The target is a peptidylprolyl isomerase from Octopus; the chain used here may be one domain of it.

Target sequence: MKRLPQDIIPPLTFLCILVTLCHCEETTEPLENVKIEILKVSENCKRTVKRGDMLKVNYKGYLENGKVFDDSEKQKEPFEFQVDGGTMIKGWQLGLKGACRGETRKLIIPPKYGFGEYGNPAGIPGNSILTYVIEIVSIEDGPEIPDTFSLIDANDDKRLSKEEVQIFFREQDKTIGASNHIESMNLMFMYEDIDKDGYISHFEFNGPKHVEL
Starting binder sequence: QKRSKKEEKAYLRDLASKIIDIMAALINKDMDEEEREELEKELKELMEEFRKHKGQPGPNPFFFFIFLQ

Structure prediction before any mutation:
């Protein structure tokens, strides 16, 4: 269906009204990708954020209603993490690459690259669009990222089955003698199986992994 | 009071196991609002404790159990 606001046919004022009724549903399409807005540019960018870097950042996170749900100032020190190291939501991995030290970015993150349809029970509703304002304080070399994806992917088909994930968690639990590996597998699939095909693809996997060629 | 690397890993697994149990309860059980608020508070405290030990607290607390290796 053609979008009639861009049509150049003059009688379309009447047709625009009709398409506006159908178009109202289409104009509310979900945000599909991380939206990046640079709020403060770096004055001297000698190095950009890349995979494996250790970053220190100051950040504040907002829900759609403007409520702050997370704030790095609570910790007195800048927040430190490794890019593609697996401790951050996918939206940060996608939204911070290429940033310079001293840059401040605003990221608008769709739920699939945030906390998904289930949210975070500690204060983030399901299907939340997240806004983060992130200042890059420092960029340093990081350690080599382990290939945890390949450890789980026992048949090397480049996707993780529920059985593979369950076996991985069962092996992790042997040293403490307690077992909640079924709940762990279920939670992982709830948050990482974005297309709900019953597998976690290499792209979907947010933990440590090597880059596929 | 330094822990060995093995003891630190075991402690973090215990924290992660408790966090997983609370998350499962909050998602799967009907409970009154007071009980829910108590579990949400406990969850927040355990996640903060986990973050202190990793030295990398993050906005994505649900994936910490993958990073125990």
């Amino acid at each position: 269906m053609k979008r009639l606001p861009q049509d150049i046919i003059p009688p379309l004022t009447f047709l625009c009204i009709l398409v506006t009724l159908c178009h109202c549903e289409e104009t509310t399409e979900p945000l599909e990708n991380v939206k990046i807005e640079i709020l403060k540019v770096s004055e001297n960018c000698k190095r950009t954020v890349k995979r494996g870097d250790m970053l220190k950042v100051n950040y504040k996170g907002y829900l759609e209603n403007g409520k702050v749900f997370d704030d790095s100032e609570k910790q007195k020190e800048p927040f430190e993490f490794q890019v593609d190291g697996g401790t951050m939501i996918k939206g940060w991995q996608l939204g911070l690459k290429g940033a310079c030290r001293g840059e401040t970015r605003k990221l608008i993150i769709p739920p699939k690259y945030g906390f998904g349809e289930y949210g975070n029970p500690a204060g983030i509703p399901g299907n939340s669009i997240l806004t983060y304002v992130i200042e890059i304080v420092s960029i340093e070399d990081g350690p080599e990222i382990p290939d945890t994806f390949s450890l789980i992917d026992a048949n090397d088909d480049k996707r993780l089955s529920k059985e593979e994930v369950q076996i991985f968690f069962r092996e992790q639990d042997k040293t403490i003698g307690a077992s909640n590996h079924i709940e762990s597998m279920n939670l992982m699939f709830m948050y990482e199986d974005i297309d709900k095909d019953g597998y976690i693809s290499h792209f979907e996997f947010n933990g440590p992994k090597h880059v596929e060629l | 009071q330094k822990r060995s690397k093995k003891e630190e890993k075991a402690y973090l697994r215990d924290l992660a196991s408790k966090i997983i149990d609370i998350m499962a309860a909050l998602i799967n059980k009907d409970m009154d609002e007071e009980e829910r608020e108590e579990l949400e508070k406990e969850l927040k405290e355990l996640m903060e404790e986990f973050r202190k030990h990793k030295g990398q607290p993050g906005p994505n607390p649900f994936f910490f159990f993958i990073f125990l290796q």

Every structure and every verdict on binding below comes from a computer model, and none has been measured at the bench.

The first step makes two edits to the starting design, which serves as the parent: p.Met23Trp + p.Pro61Ile. The pair is favored by the calculation and is carried forward as the new parent. Binder residue 23 sits in the first helix, where Met23 touches only target Leu187. Trp23 reaches target Asn120, Pro121, Leu187 and Tyr191, and hydrogen-bonds to Tyr191. At the start of the third helix, residue 61 trades target Phe115 for Leu187. The larger aromatic side chain at 23 probably helps by covering more of the target, but the two edits are not tested apart.

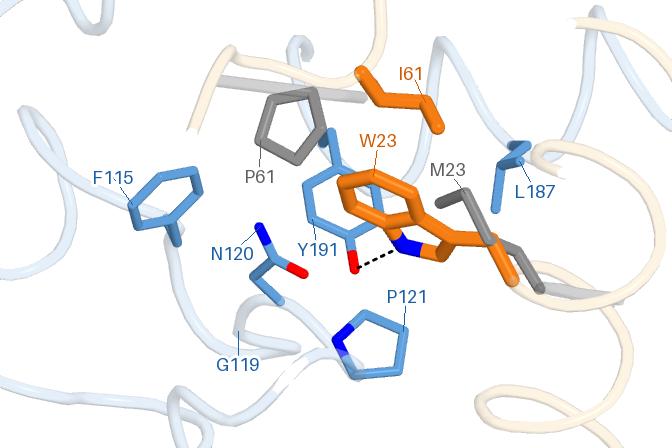
p.Met23Trp + p.Pro61Ile beside target Phe115, Gly119, Asn120, Pro121, Leu187 and Tyr191, with the old side chains gray, the new ones orange and the target blue. Dashes in these pictures mark polar contacts in a single prediction; the discussion ignores those that don't recur across predictions.

The next step turns to the second helix with p.Glu40Trp + p.Lys44Glu. The calculation disfavors the pair, and the parent stays. Glu40 only brushes target Pro121, whereas Trp40 rests on Pro121 and Gly123. Against that gain, Lys44 touches target Ala122 and Glu44 holds nothing steadily; neighboring Leu43 loses Ala122 too. Glutamate is shorter than lysine, which may be why the contact at 44 disappears.

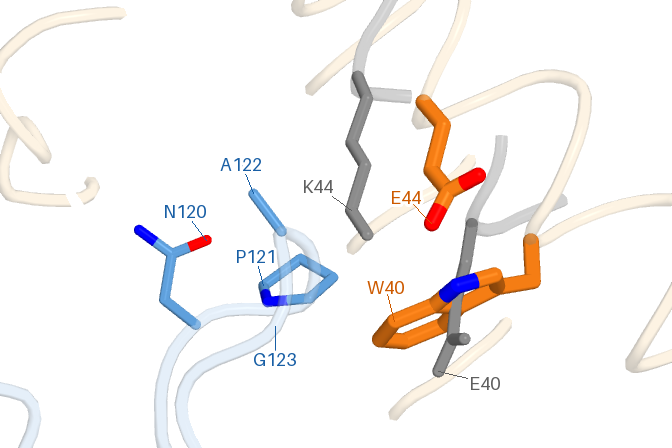
p.Glu40Trp + p.Lys44Glu near target Asn120, Pro121, Ala122 and Gly123.

Three edits follow: p.Ile27Lys + p.Lys44Leu + p.Pro57Ala. Together they are disfavored, so the parent is kept. In the first helix, Ile27 touches target Tyr118 and Met190, while Lys27 keeps only Met190. Leu44 still meets target Ala122, although Leu43 again loses it. In the loop before the third helix, Pro57 lies against target Phe79, which Ala57 hardly reaches. A charged lysine is likely a poorer partner than isoleucine for target Met190, but the trio cannot be separated.

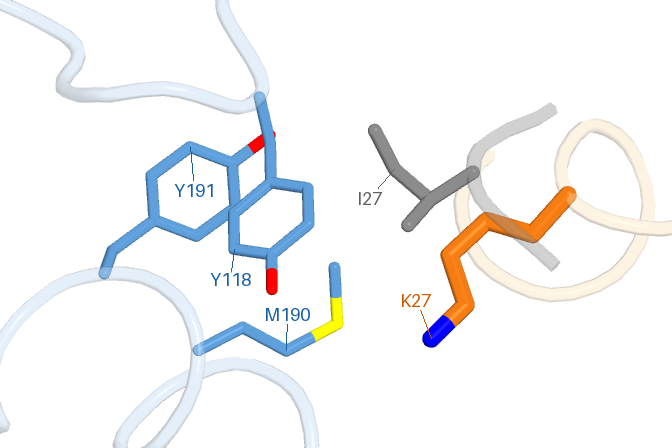
p.Ile27Lys near target Tyr118, Met190 and Tyr191.

This step edits the loop and the third helix: p.Gly58Tyr + p.Phe62Met. The calculation favors the change, and both edits enter the parent. Gly58 has only marginal contact with the target. Tyr58 lies against target Phe69, Asp70, Ala122 and Ile124, and its backbone hydrogen-bonds to Asp70. Phe62 touches target Met188; Met62 keeps that contact and adds Glu192, Phe205, Asn206 and Gly207. Backbone hydrogen bonds also appear from Pro59 to target Asn120 and from Phe65 to target Gln172. Glycine has no side chain, so tyrosine plausibly fills space left open at 58, though credit is shared with residue 62.

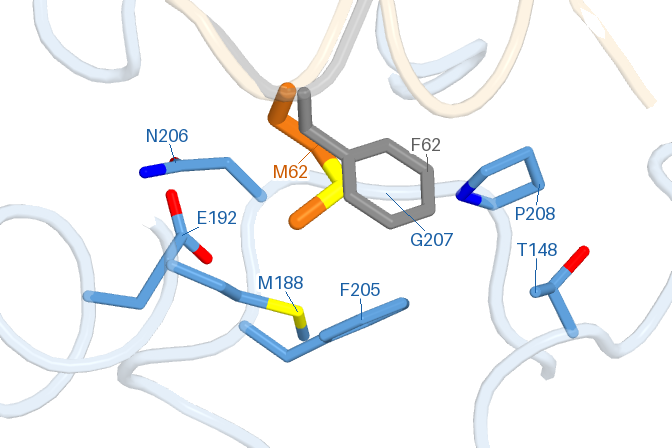
p.Phe62Met near target Thr148, Met188, Glu192, Phe205, Asn206, Gly207 and Pro208.

The third helix is edited again with p.Met62Gln + p.Phe65Tyr + p.Ile66Leu. The set is disfavored and the parent is unchanged. Gln62 gains a hydrogen bond to target Glu192 but keeps only Asn206 of Met62's packing contacts. Tyr65 hydrogen-bonds to target Ser184 while losing Leu187, Met188 and the backbone bond to Gln172. Leu66 holds target Pro208 and adds Gly86. The added polarity at 62 and 65 may suit the nonpolar target residues less well, even with two new hydrogen bonds.

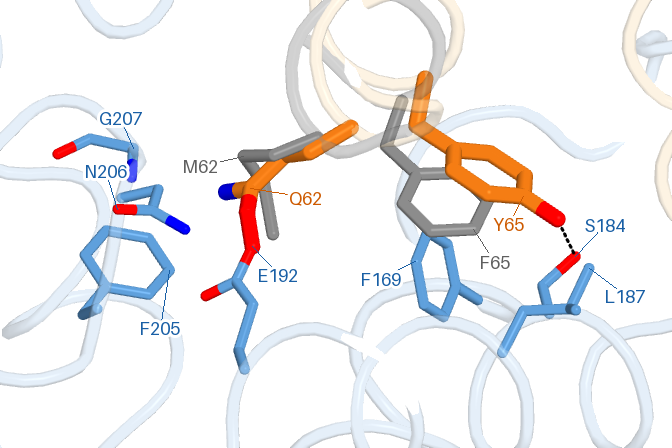
p.Phe65Tyr + p.Met62Gln near target Phe169, Ser184, Leu187, Glu192, Phe205, Asn206 and Gly207.

Two loop prolines change next: p.Pro57Ile + p.Pro59Phe. Here too the calculation disfavors the result, and the parent stands. Pro57 touches target Tyr59, Phe79 and Met88, all of which Ile57 gives up. Phe59 gains target Phe79, Thr87 and Met88, but the backbone hydrogen bond from 59 to Asn120 is gone. Gln56 loses its side-chain bond to the backbone of target Thr87, and Tyr58 its backbone bond to Asp70. Asn60 does gain a bond to the backbone of target Asn206. The new aromatic contacts probably do not repay the lost hydrogen bonds.

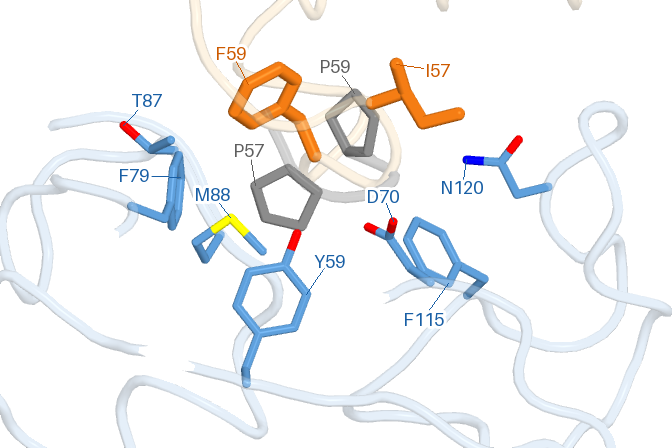
p.Pro59Phe + p.Pro57Ile near target Tyr59, Asp70, Phe79, Thr87, Met88, Phe115 and Asn120.

The edits p.Trp23Met + p.Phe63Tyr restore the original residue at 23 and alter the third helix. This pair is disfavored, and Trp23 remains in the parent. Met23 keeps target Leu187 and Tyr191 but loses Asn120, Pro121 and the hydrogen bond to Tyr191. Tyr63 touches target Thr87 just as Phe63 does. Methionine has no polar group to replace the tryptophan's hydrogen bond, which fits the verdict, although the edit at 63 may contribute.

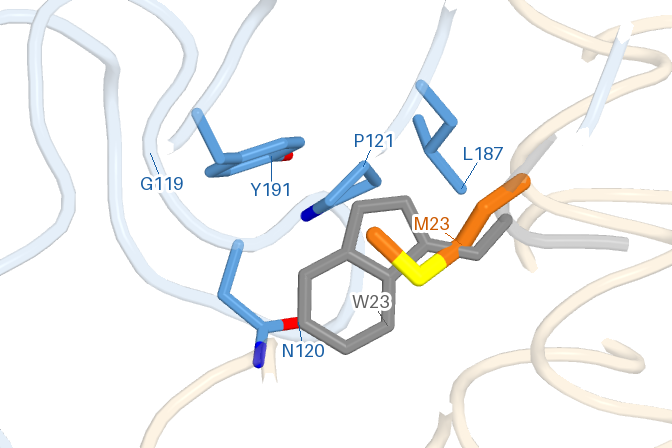
p.Trp23Met near target Gly119, Asn120, Pro121, Leu187 and Tyr191.

Now the end of the third helix takes p.Phe65Gly + p.Ile66Arg + p.Leu68Arg. The calculation strongly disfavors the trio, and the parent is retained. Phe65 touches target Phe169, Ser184, Leu187 and Met188; Gly65 touches nothing steadily. Arg66 exchanges target Pro208 for Phe169 and a backbone bond to Gln172, while Arg68 loses Ile176. The whole binder also settles differently on the target. Removing the large aromatic side chain at 65 likely costs much of the packing here, but the two arginines arrive with it.

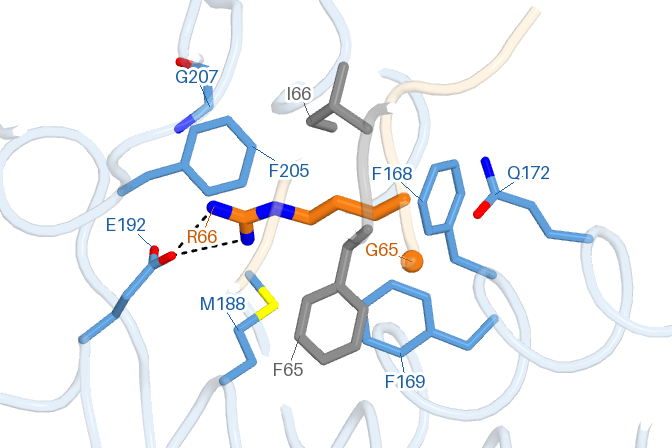
p.Ile66Arg + p.Phe65Gly near target Phe168, Phe169, Gln172, Met188, Glu192, Phe205 and Gly207.

This step combines p.Ile20His in the first helix with p.Met62Gln in the third. It is strongly disfavored, leaving the parent as it was. His20 gains a hydrogen bond to target Ser184, where Ile20 has only slight contact. Gln62 keeps target Glu192, Asn206 and Gly207 but gives up Met188 and Phe205. Hydrogen bonds from Gln56, Pro59 and Phe65 vanish as well. Polar glutamine may again be a weaker match than methionine for target Met188 and Phe205.

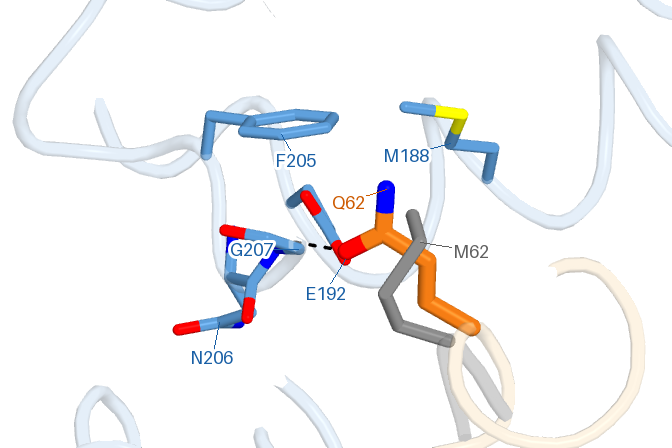
p.Met62Gln near target Met188, Glu192, Phe205, Asn206 and Gly207.

The pair p.Lys44Val + p.Tyr58Lys is tried next. The calculation sees essentially no difference, so neither edit is adopted. Val44 rests on target Ala122, which Lys44 only grazes in this parent. Lys58 keeps target Phe69, Asp70, Ile124 and the backbone bond to Asp70; its side chain also bonds to the backbone of Ala122. Lysine is long and positively charged, so its proximity to negative Asp70 may offset the loss of the aromatic ring.

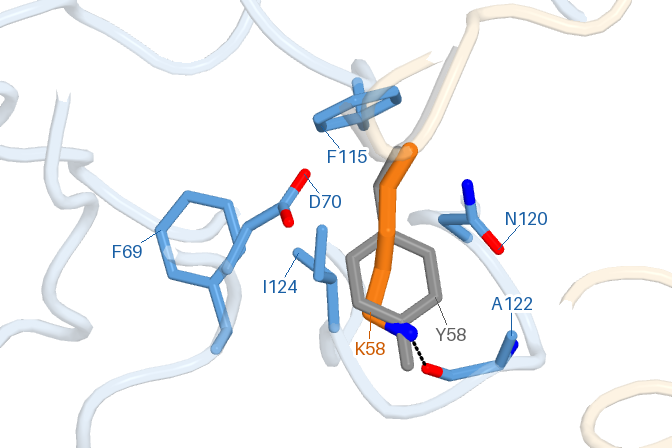
p.Tyr58Lys near target Phe69, Asp70, Phe115, Asn120, Ala122 and Ile124.

Three neighbors change together in p.Tyr58Phe + p.Pro59Ala + p.Ile61Val. The combination is strongly disfavored, and the parent holds. Phe58 retains only target Ala122, losing Phe69, Asp70, Ile124 and the backbone bond to Asp70. Ala59 touches target Phe115 but lacks the backbone bond to Asn120, and Val61 loses both Leu187 and Tyr191. Valine is smaller than isoleucine, which may explain the loss at 61. The contacts do not show which edit does the most harm.

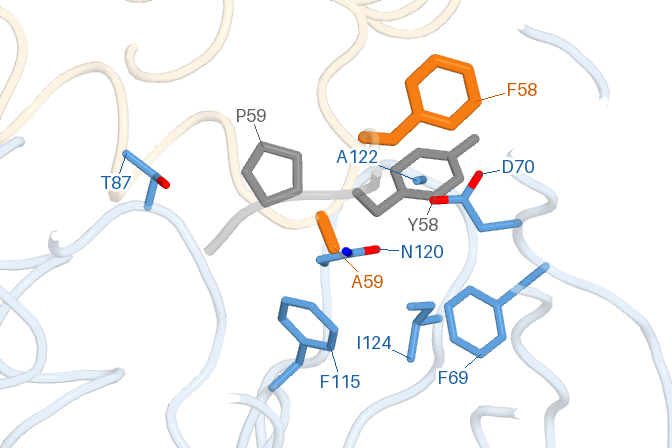
p.Tyr58Phe + p.Pro59Ala near target Phe69, Asp70, Thr87, Phe115, Asn120, Ala122 and Ile124.

Residue 58 changes again, in p.Asn28Asp + p.Tyr58Ala + p.Phe63Tyr. The outcome is disfavored by the calculation, and the parent does not move. Ala58 keeps target Phe69 and the backbone bond to Asp70 but loses its packing against Asp70, Ala122 and Ile124. Asp28 drops the faint contacts Asn28 makes with target Glu183 and Met190, while Tyr63 still meets Thr87. Arg51 gains hydrogen bonds to target Tyr59 and the backbone of Asp71. Alanine is probably too small to cover what tyrosine covers.

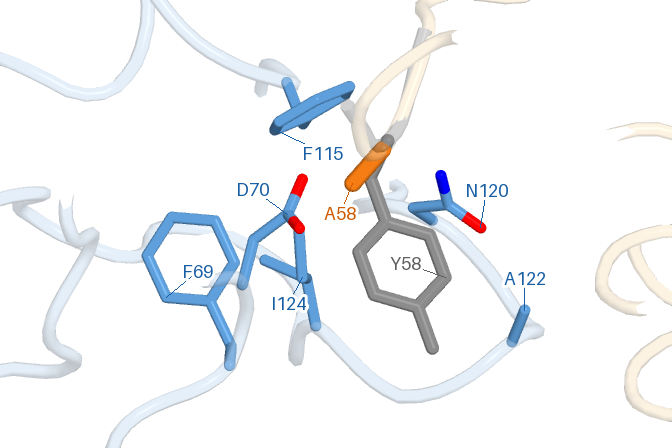
p.Tyr58Ala near target Phe69, Asp70, Phe115, Asn120, Ala122 and Ile124.

The edits p.Arg51Pro + p.Met62Ile touch the second and third helices. They are disfavored as a pair; the parent remains. Arg51 forms a salt bridge with target Asp70, and Pro51 makes no lasting contact. Ile62 keeps target Met188, Phe205, Asn206 and Gly207, losing only Glu192. Tyr58 also loses its backbone bond to Asp70. Proline carries no charge to pair with the aspartate, a likely part of the cost.

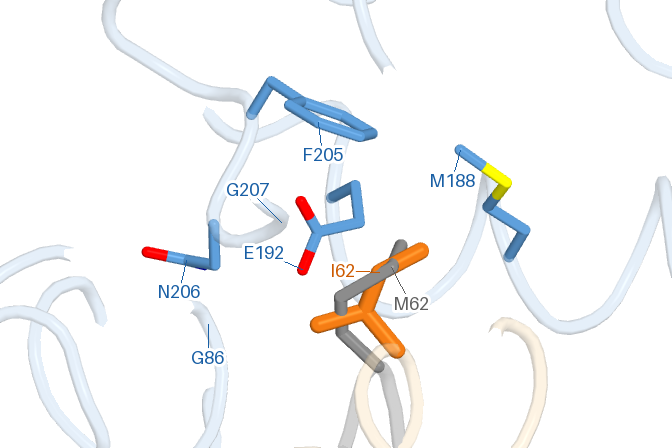
p.Met62Ile near target Gly86, Met188, Glu192, Phe205, Asn206 and Gly207.

Next come p.Asn28His + p.Leu43Glu + p.Met47Tyr. The calculation turns strongly against them, and the parent is kept. In the second helix, Leu43 touches target Pro121 and Ala122, but Glu43 keeps only Ala122. Met47 also rests on Ala122, whereas Tyr47 finds no stable partner. His28 has only faint contact with target Glu183. Hydrogen bonds from Trp23, Pro59 and Phe65 disappear too. A charged glutamate is likely a poor substitute for leucine beside nonpolar Pro121, though the three edits share the result.

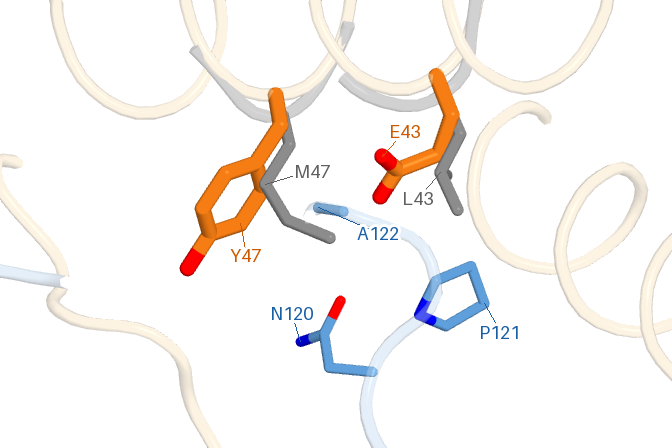
p.Leu43Glu + p.Met47Tyr near target Asn120, Pro121 and Ala122.

The step p.Met47Val + p.Gly55Tyr + p.Asn60Ser spans the second helix and the loop after it. The set is favored by the calculation, and all three edits join the parent. Gly55 barely meets target Gln75 and Phe79; Tyr55 lies against Tyr59, Gln75 and Phe79 and hydrogen-bonds to Tyr59. Val47 has less contact with target Ala122 than Met47, and Ser60 holds Phe115 as Asn60 does. Tyr58 gains target Asn120 and a side-chain bond to the backbone of Ala122. The clearest new contacts come from the tyrosine at 55, whose ring adds surface that glycine lacks, but no test separates the three.

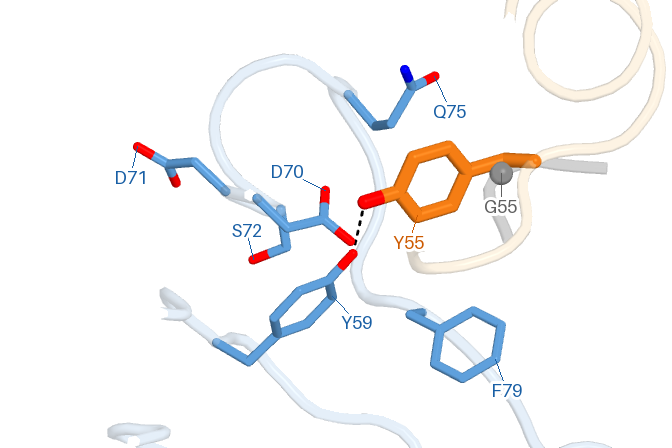
p.Gly55Tyr near target Tyr59, Asp70, Asp71, Ser72, Gln75 and Phe79.

With that parent, p.Tyr55Gly + p.Tyr58Trp + p.Met62Arg is tested. The calculation disfavors it, and the parent stays put. Gly55 loses the hydrogen bond to target Tyr59 and most of the nearby contact. Trp58 still covers target Phe69, Asp70, Asn120, Ala122 and Ile124, but its side chain no longer bonds to the backbone of Ala122. Arg62 gains a salt bridge to target Glu192 and loses Met188. The missing ring at 55 may outweigh the new charge pair; the contacts cannot settle it.

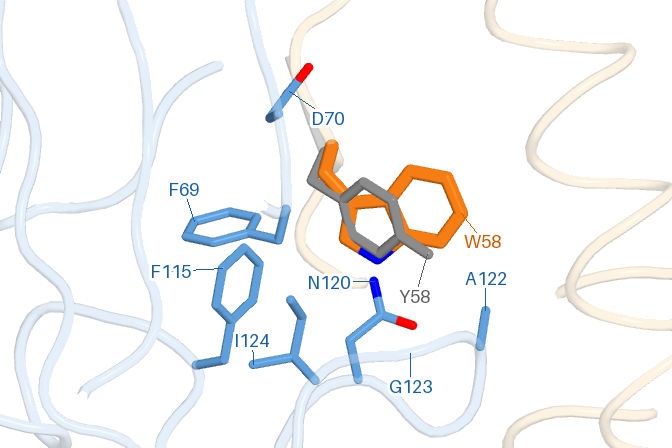
p.Tyr58Trp near target Phe69, Asp70, Phe115, Asn120, Ala122, Gly123 and Ile124.

One more pair is examined, p.Pro59Ala + p.Phe63Tyr. It is strongly disfavored, and the parent is unchanged. Ala59 touches target Met88 but loses the backbone bond to Asn120, while Tyr63 keeps Thr87. The binder's placement shifts: Trp23 loses target Tyr191, Leu26 loses Pro121 and Leu43 loses Ala122. Proline is more rigid than alanine, so the loop may hold its shape less well without it.

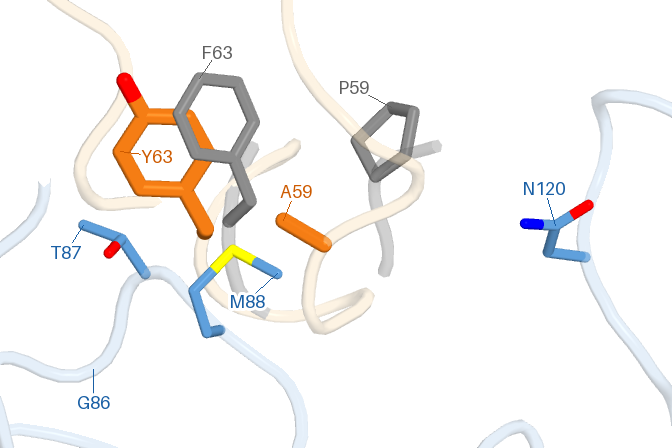
p.Pro59Ala + p.Phe63Tyr near target Gly86, Thr87, Met88 and Asn120.

The best design is therefore the parent set by p.Met47Val + p.Gly55Tyr + p.Asn60Ser, which also carries Trp23, Tyr58, Ile61 and Met62. It is predicted to bind far better than the starting design.

Best binder sequence: QKRSKKEEKAYLRDLASKIIDIWAALINKDMDEEEREELEKELKELVEEFRKHKYQPYPSIMFFFIFLQ

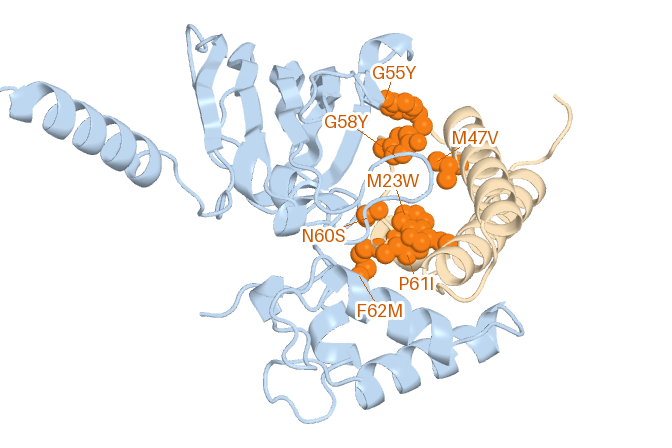
The whole final complex, with the target pale blue, the binder pale orange and the side chains that differ from the start shown as orange spheres.

What the predictions favor for this target is a binder with broad, mostly nonpolar contacts and a few well-placed polar ones. Position 23 wants a large aromatic side chain that can also hydrogen-bond: tryptophan arrives in a favored pair, and returning to methionine is disfavored. Position 55 follows the same pattern, with tyrosine preferred to glycine beside target Tyr59, Gln75 and Phe79. Both lessons rest on edits made in company.

Position 58 wants a side chain with reach. Tyrosine does well and lysine scarcely changes the prediction, while the sets containing phenylalanine, alanine or tryptophan all fare worse. Position 62 suits methionine, which spans target Met188 and the nearby loop; sets with glutamine, isoleucine or arginine are disfavored. Phenylalanine at 65 and leucine at 43 look worth keeping, as does Arg51 for its salt bridge to target Asp70. Position 44 looks more tolerant, since valine there comes with no clear change.

The predictions advise against replacing Pro59: phenylalanine once and alanine twice appear in disfavored sets, each without the backbone bond to target Asn120. They also caution against glycine at 65, glutamate at 43 and trading nonpolar packing for a single new polar contact. Most of these warnings come from combined edits, so single changes at 55, 58, 59 and 62 would be the most informative next tests.